# Fitting a helical minibinder to a Nocardia cold-shock domain

The surface this binder covers is a patch of β-strands with exposed aromatic side chains, bordered by loops that mix charged, polar and nonpolar residues. It belongs to a cold-shock domain (CSD)-containing protein from Nocardia.

Target sequence: MAKTTTAQQTESYGTVVWFDAAKGFGFIAPVDRRSIPVFVEFSNIELPGYRTLVAGQAVTFVRSFGRNGVEATRVRPITPG

The binder, 68 residues long, lays two helices across that patch.

Starting design: SKEKKLRQKAAREEIKFSTKNYKLIAKNVRKKVKDGSKETRKNAKKGIKEMRKALKKLIKLIREEANQ

Predicted structure:
């Protein structure tokens, strides 16, 4: 077992619905049909350099519940591999 | 039956949670775009509407599952 997880680290998969680069937020549609779009903010995108997403981008993320509802955290683009 | 009542109670709690989440996210998005461009505010409004549509579909699914 190479990975240590907390409840907040359960990985989810989704596709970016849209992302507003100027305001730094957008939404991810999880692959689970029993879900609603999940809010993502630029600060939660794990990329070196410029933190942005584009519509149609496949991502992994972790759901986190906070004062502003459920948000996507640790958002990482997926590349075919 | 008692089992059905428990499933229906769990369904109501899930609906409550999902609805609260939608309201919190919508509030946050509206706050973030308050001083944004007309285009940004229009796009945010569309996004909130799409999230609400998805919530309605989810609620229907939850209720159907609880009534099986």
């Amino acid at each position: 077992m190479a990975k240590t997880t907390t409840a907040q680290q359960t990985e989810s998969y989704g596709t970016v619905v849209w992302f507003d680069a100027a305001k730094g937020f957008g939404f991810i549609a999880p692959v689970d049909r029993r879900s609603i779009p999940v809010f993502v903010e630029f600060s939660n995108i794990e990329l070196p350099g410029y933190r942005t997403l584009v519509a149609g981008q496949a991502v992994t993320f972790v759901r986190s519940f906070g004062r502003n509802g459920v948000e996507a955290t640790r958002v990482r683009p997926i590349t075919p591999g | 039956s008692k089992e059905k009542k428990l499933r229906q109670k769990a369904a109501r709690e899930e609906i409550k949670f999902s609805t609260k989440n939608y309201k919190l996210i919508a509030k946050n998005v509206r706050k973030k775009v308050k001083d944004g461009s007309k285009e940004t505010r229009k796009n945010a409004k569309k996004g909130i509407k799409e999230m609400r549509k998805a919530l309605k579909k989810l609620i229907k699914l939850i209720r159907e599952e609880a009534n099986q």

All structures and binding effects described here come from computation, not from measurement. Each round makes one or more swaps in the working design, the best binder so far, and is judged against it.

## The helices and the target's loops

Round 1 swaps binder Lys20, which has no steady target contact, for arginine. Can Lys20Arg be expected to benefit engagement of the target?

Prediction: No, it is inconsequential, and the swap is not kept. Arginine preserves the positive charge on helix 1 and likewise finds no lasting partner.

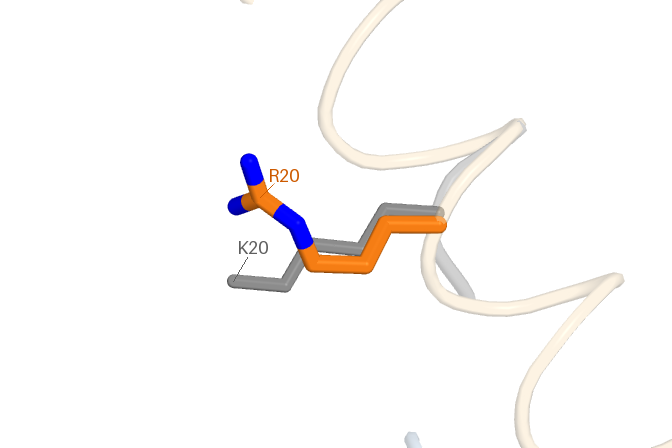
Lys20Arg, with the old side chain gray and the new one orange; target residues, blue in these close-ups, are too distant to appear here. In every panel, a dashed line is a polar contact in that particular model; the text goes by what most predictions agree on, which may be fewer bonds.

In round 2, leucine replaces Ala54, which rests on the target's Ile36 from helix 2. Would you classify Ala54Leu as affinity-enhancing, affinity-reducing or neutral in the model?

Prediction: Strongly affinity-reducing. Leucine meets target Pro37 instead, as does binder Met51, while binder Ile25 loses target Phe39 and Gly69. The extra bulk probably shifts how both helices sit.

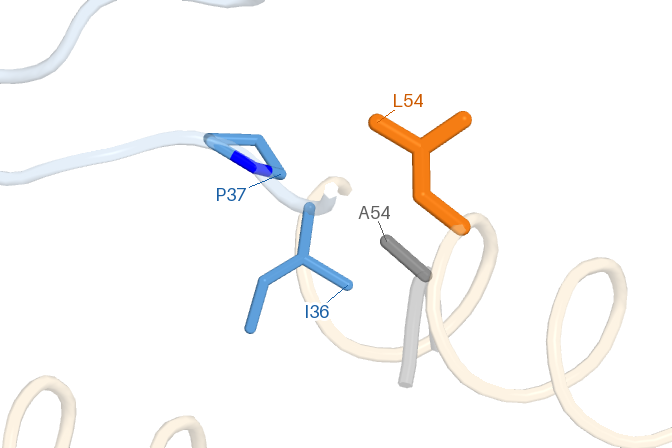
Ala54Leu beside target Ile36 and Pro37.

Round 3 combines Asn21Tyr, Leu24Gln and Ile25Tyr on helix 1. Asn21 hydrogen-bonds to the backbone of target Val70, Leu24 touches target Asn68 and Gly69, and Ile25 covers target Phe27, Phe39 and Gly69. Do you expect the target to be held more firmly than by the working design?

Prediction: No, far less firmly. The variant has no reliable placement. Two tyrosines may crowd this stretch, but no single swap can be blamed.

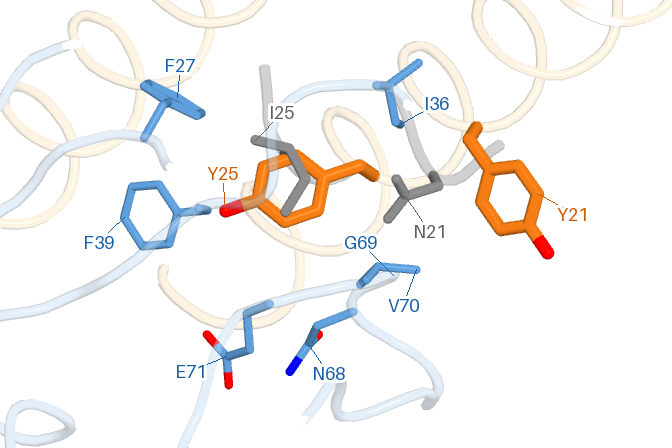
Ile25Tyr and Asn21Tyr with target residues including Phe27, Phe39 and Val70.

Round 4 puts tryptophan in place of Ala44, which only grazes target Trp18 and Phe25 from helix 2. Can Ala44Trp be regarded as beneficial for predicted binding?

Prediction: No, it makes little difference. The new ring lies against target Phe27 and binder Met51 reaches target Pro37, but binder Ile25 leaves target Phe39 and Gly69. Gains and losses may cancel.

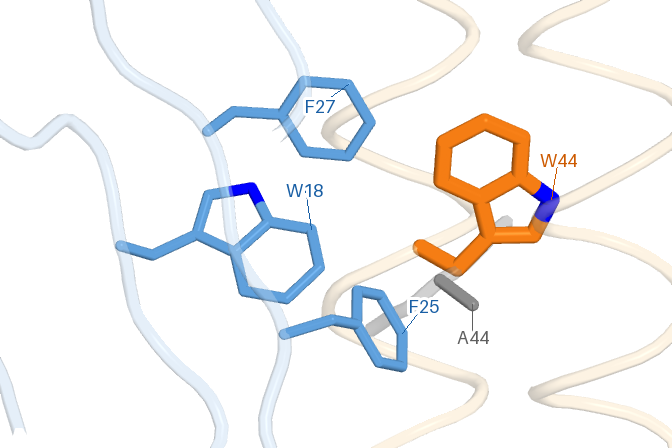
Ala44Trp with target Trp18, Phe25 and Phe27.

## The charged rim and neighboring packing

Round 5 makes Glu14Arg, Phe17Ala and Leu61Val. Glu14 forms a salt bridge with target Arg34, Leu61 leans on that same arginine, and Phe17 sits on target Phe65 and Val70. Is the modelled variant affinity-enhancing, affinity-reducing or neutral?

Prediction: Affinity-reducing, by a wide margin. Arg14 and Ala17 have no steady partners, and Val61 hardly reaches Arg34. Charge reversal and lost nonpolar packing could both contribute.

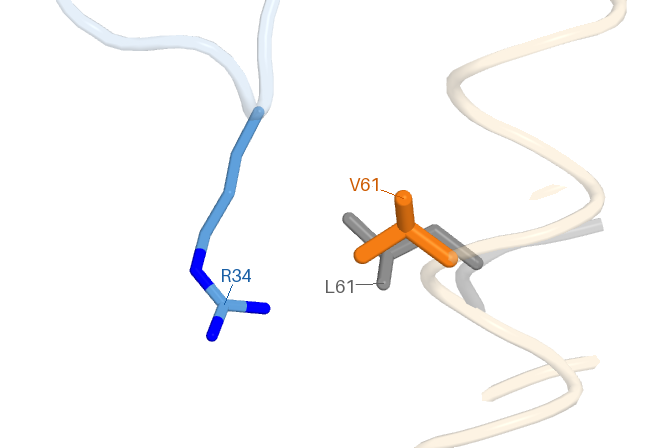
Leu61Val beside target Arg34.

Round 6 joins Glu14Gln and Leu61Asn, at positions contacting target Arg34, with Ala54Leu over target Ile36. Does this leave the target bound more firmly in the model?

Prediction: No, much less firmly, and no dependable pose emerges. Ala54Leu is damaging alone and may suffice to explain this, so the effects of the other swaps remain unknown.

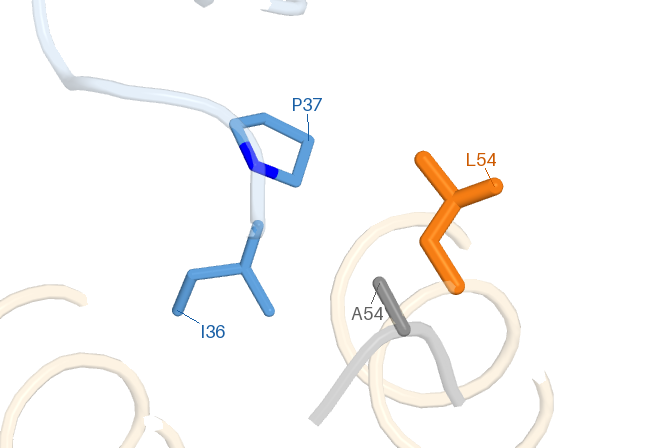
Ala54Leu with target Ile36 and Pro37.

Round 7 brings Lys32Leu, Met51Val and Glu65Lys. Lys32 touches target Phe39 and pairs with target Glu41, Met51 lies on target Phe27, and Glu65 pairs with target Arg34. Can these swaps be expected to help engagement?

Prediction: No, they are highly detrimental. The binder's position becomes uncertain. Neither salt bridge is possible with the new side chains, and valine has less reach than methionine, though these possible costs cannot be separated.

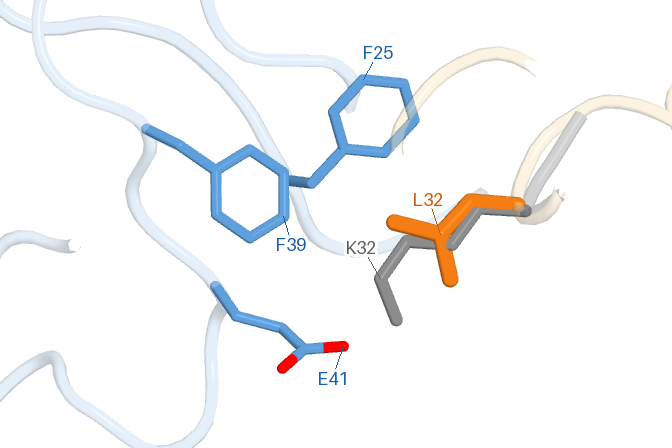
Lys32Leu with target Phe25, Phe39 and Glu41.

Round 8 tries Leu24Glu, Met51Gln and Leu58Tyr. On the target, Leu24 contacts Asn68 and Gly69, Met51 contacts Phe27, and Leu58 contacts Arg34 and Ile36. How would you classify the effect on computed affinity?

Prediction: Sharply affinity-reducing. There is no trustworthy pose to inspect, but making two nonpolar contacts polar while enlarging a third plausibly spoils the fit. The starting sequence remains the working design.

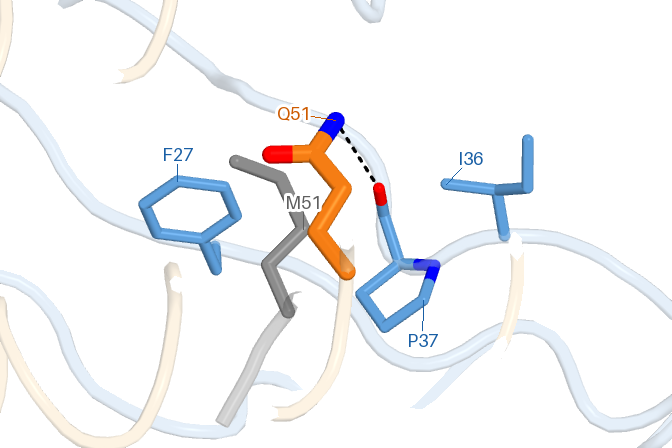
Met51Gln with target Phe27, Ile36 and Pro37.

## The target backbone from Asn68 to Val70

Round 9 changes only binder Asn21, which touches target Val70 and hydrogen-bonds to its backbone. Would you expect Asn21Glu to hold the target more firmly?

Prediction: No, less firmly. Glutamate keeps a bond to that backbone and touches target Gly69, but binder Phe17, Leu24 and Ile25 lose target Val70, Asn68 and Phe39, respectively. Accommodating a longer, charged side chain seems to disturb its neighbors.

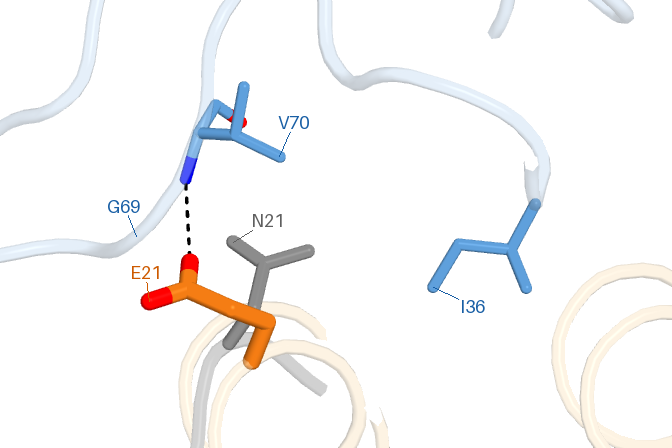
Asn21Glu with target Ile36, Gly69 and Val70.

Round 10 combines Asn21Ile, Thr40Asp and Ala54Tyr. The old residues respectively bond to the target's Val70 backbone, bond to its Asp20 and rest on its Ile36. Can this set be regarded as beneficial in the model?

Prediction: No, it is very detrimental, and the complex cannot be placed with confidence. Each swap is suspect: isoleucine's side chain cannot hydrogen-bond, aspartate may repel Asp20, and tyrosine adds bulk where leucine already fares badly.

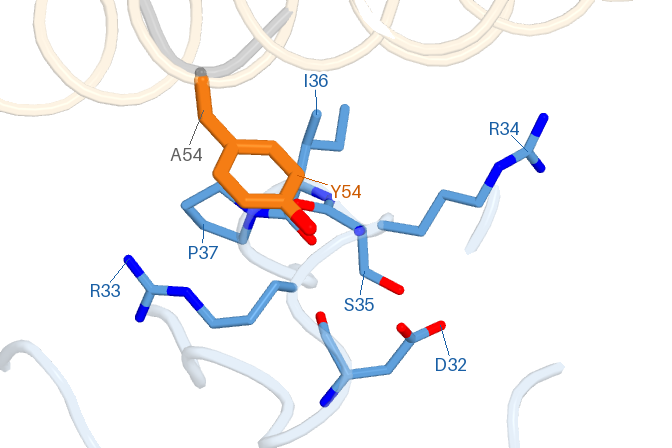
Ala54Tyr, with the variant laid onto the earlier design's pose, beside target Asp32 through Pro37.

Round 11 makes Lys20Arg, Asn21Ser and Leu61Glu. Lys20 has no steady partner, Asn21 bonds to the backbone of target Val70, and Leu61 lies against target Arg34. Is the expected effect affinity-enhancing, affinity-reducing or neutral?

Prediction: Affinity-enhancing, and all three swaps enter the working design. Ser21 keeps the backbone bond, Arg20 remains unpartnered, and Glu61 only brushes Arg34. Binder Asn43 and Met51 gain target Trp18 and Pro37, respectively. A smaller bonding side chain may let helix 1 settle, and glutamate may complement the arginine's charge, but neither swap is tested alone.

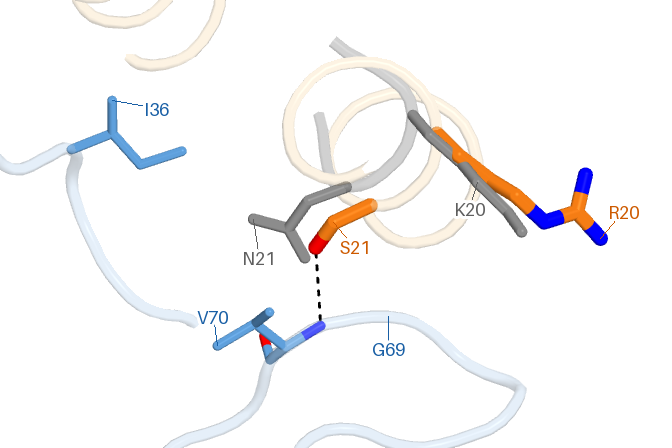
Asn21Ser and Lys20Arg with target Ile36, Gly69 and Val70.

Round 12 puts threonine in place of binder Ile25, over target Phe27, Phe39 and Gly69. Do you think Ile25Thr leaves the modelled target more firmly bound?

Prediction: Yes, more firmly, and the swap is carried forward. Thr25 keeps Phe39 and hydrogen-bonds to the backbone of target Asn68 through both its side chain and its own backbone. Binder Leu24 and Asn28 gain target Phe65 and Asn68, although binder Val29 loses Phe27. Threonine is branched like isoleucine but smaller, and its hydroxyl probably suits the exposed loop backbone.

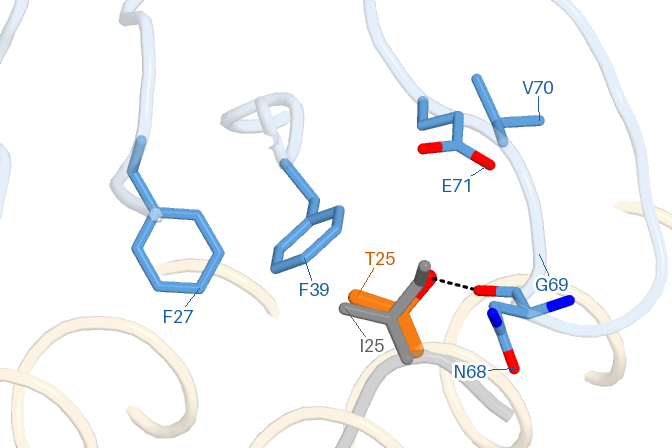
Ile25Thr with target residues including Phe27, Phe39 and Asn68.

## Along helix 2

Round 13 shortens binder Leu55, which scarcely touches target Ile36. Can Leu55Val be expected to benefit engagement?

Prediction: No, it is strongly detrimental. Valine actually makes fuller contact with Ile36, so the local packing does not explain the result. On helix 1, Phe17 and Ser21 lose target Val70, whose backbone bonds to binder Thr25 instead, and Leu24 loses target Phe65. This suggests a shift of the whole binder.

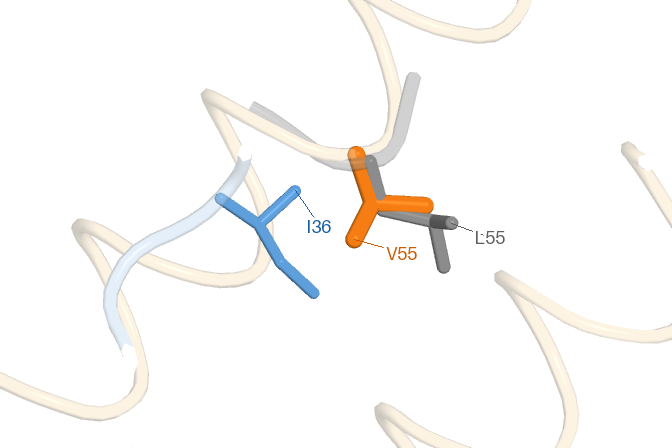
Leu55Val beside target Ile36.

Round 14 concerns binder Ile62, in glancing contact with target Arg34. Would you class Ile62Asp as enhancing, reducing or neutral for predicted affinity?

Prediction: Greatly affinity-reducing. Aspartate makes no steady contact, despite the arginine's opposite charge. Binder Ser18 and Met51 gain target Ile36, but binder Val29, Asp35 and Thr40 lose contacts with target Phe25, Lys23 and Asp20, respectively. The isoleucine may help hold the helices in their binding arrangement.

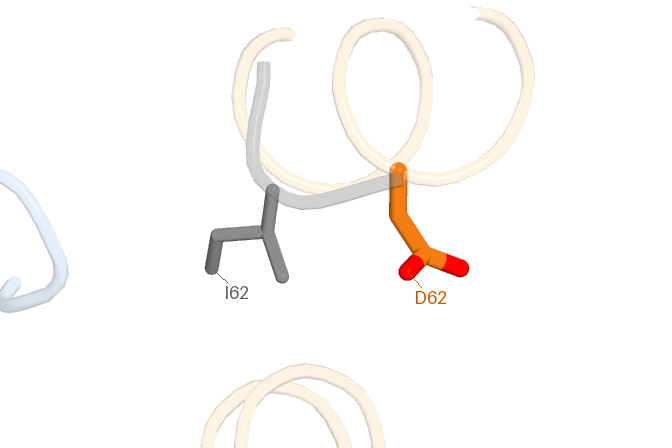
Ile62Asp, with the old binder laid onto the new pose and no target residue near enough to draw.

Round 15 replaces binder Asn43, which rests against target Trp18. Is Asn43Ser expected to hold the target more firmly than the working design does?

Prediction: No, far less firmly. Serine still touches Trp18, leaving no clear local explanation. As in round 13, binder Phe17, Ser21 and Leu24 lose contacts with target Val70 or Phe65, which may be the real cost.

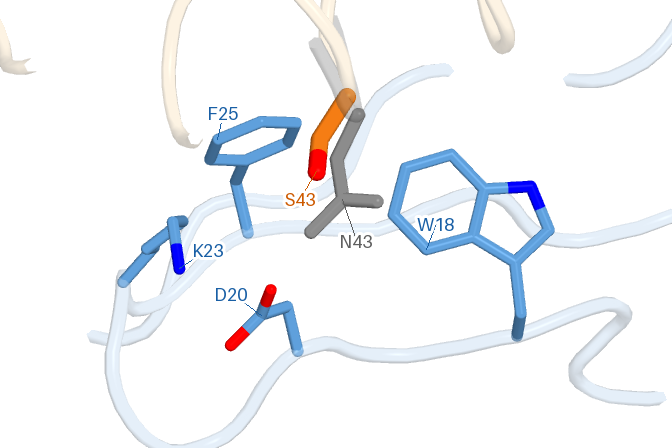
Asn43Ser, with the old binder laid onto the new pose, near target Trp18, Asp20, Lys23 and Phe25.

## Around the target's aromatic side chains

Round 16 swaps binder Phe17, seated on target Phe65 and Val70, for glutamate. Can Phe17Glu be regarded as beneficial for computed binding?

Prediction: No, it is severely detrimental. Glu17 finds no stable partner, binder Ser21 loses its bond to Val70, and binder Leu24 leaves target Phe65 and Asn68. New contacts elsewhere do not compensate. A carboxylate is probably a poor substitute for a ring on this nonpolar patch.

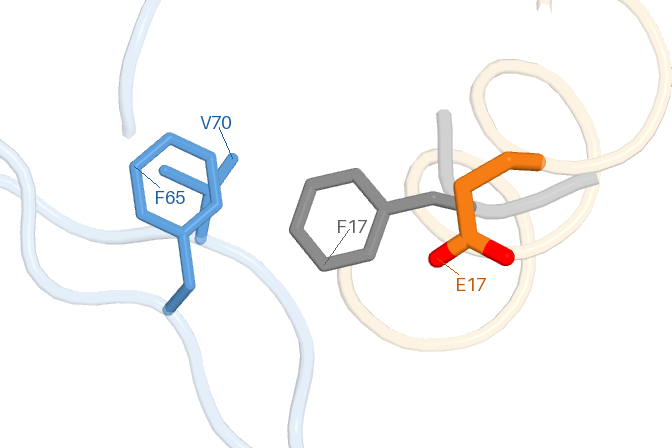
Phe17Glu with target Phe65 and Val70.

Round 17 reverses the charge of binder Lys32, which lies on target Phe39 and forms a salt bridge with target Glu41. How would you classify the effect of Lys32Glu on modelled affinity?

Prediction: Affinity-reducing. Glu32 makes a backbone hydrogen bond to target Lys23, but its negative charge sits near Glu41. Trading attraction for repulsion likely outweighs the new bond.

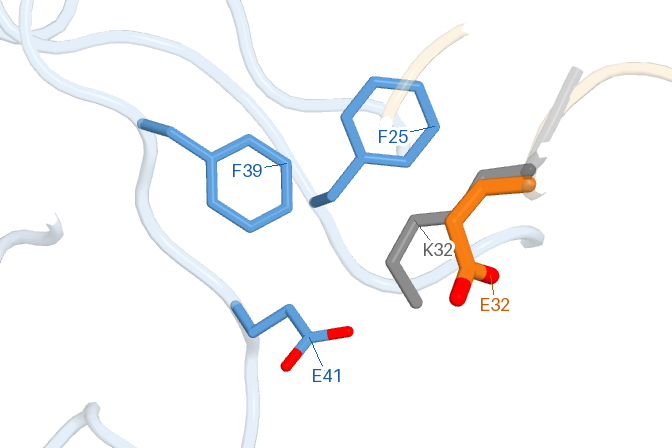
Lys32Glu with target Phe25, Phe39 and Glu41.

Round 18 gives a side chain to binder Gly47, which just skims target Phe27 from helix 2. Do you expect Gly47Gln to leave the target bound more firmly?

Prediction: Yes, more firmly, and it joins the working design. Gln47 hydrogen-bonds to target Trp18 and lies against both Trp18 and Phe27. Binder Thr25 trades target Phe39 for Phe27, binder Val29 regains Phe27, and binder Met51 adds target Ile36. Glutamine appears to fill unused space, and replacing glycine may also steady the helix.

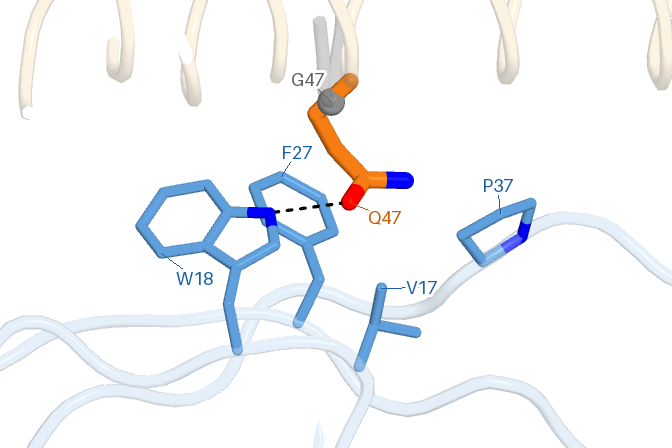
Gly47Gln with target Val17, Trp18, Phe27 and Pro37.

## The whole interface

The best design overall carries Lys20Arg, Asn21Ser, Ile25Thr, Gly47Gln and Leu61Glu. It is predicted to bind far better than the starting design, and its interface is modelled with confidence.

Final design: SKEKKLRQKAAREEIKFSTRSYKLTAKNVRKKVKDGSKETRKNAKKQIKEMRKALKKLIKEIREEANQ

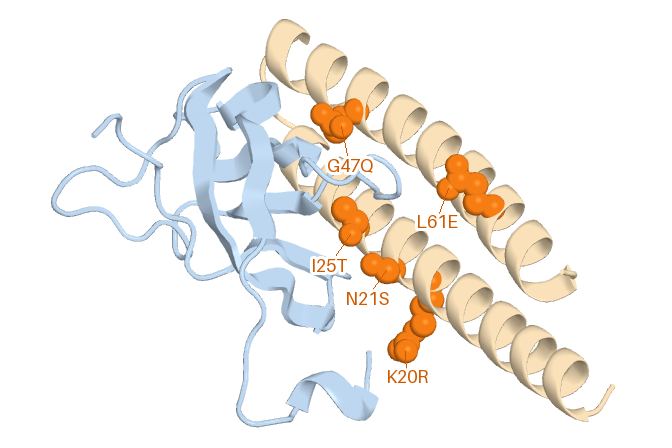
The final complex, with the target pale blue, the binder pale orange and side chains that differ from the start as orange spheres.

On helix 1, the predictions favor nonpolar cover for the target's rings: binder Phe17 and Leu24 on target Phe65, and binder Val29 and Val33 around target Phe25. Between these they favor small hydroxyl-bearing residues that bond to the target backbone at Val70 and Asn68. The evidence is direct for Thr25, while Ser21 is tested only alongside other swaps.

On helix 2, they favor Gln47, which both bonds and packs at target Trp18, with binder Asn43 retained beside it. Binder Met51, a small Ala54, Leu55 and Leu58 supply a nonpolar surface for target Ile36. At the rim, the favored design pairs binder Lys32, Asp35 and Glu65 with the opposite charges of target Glu41, Lys23 and Arg34.

The predictions argue against bulk at binder position 54, glutamate at 17, 21 or 32, and aspartate at 62. They also counsel care with residues that seem peripheral: Leu55 and Ile62 hardly touch the target when swapped, yet the replacements rearrange distant contacts and sharply lower predicted binding.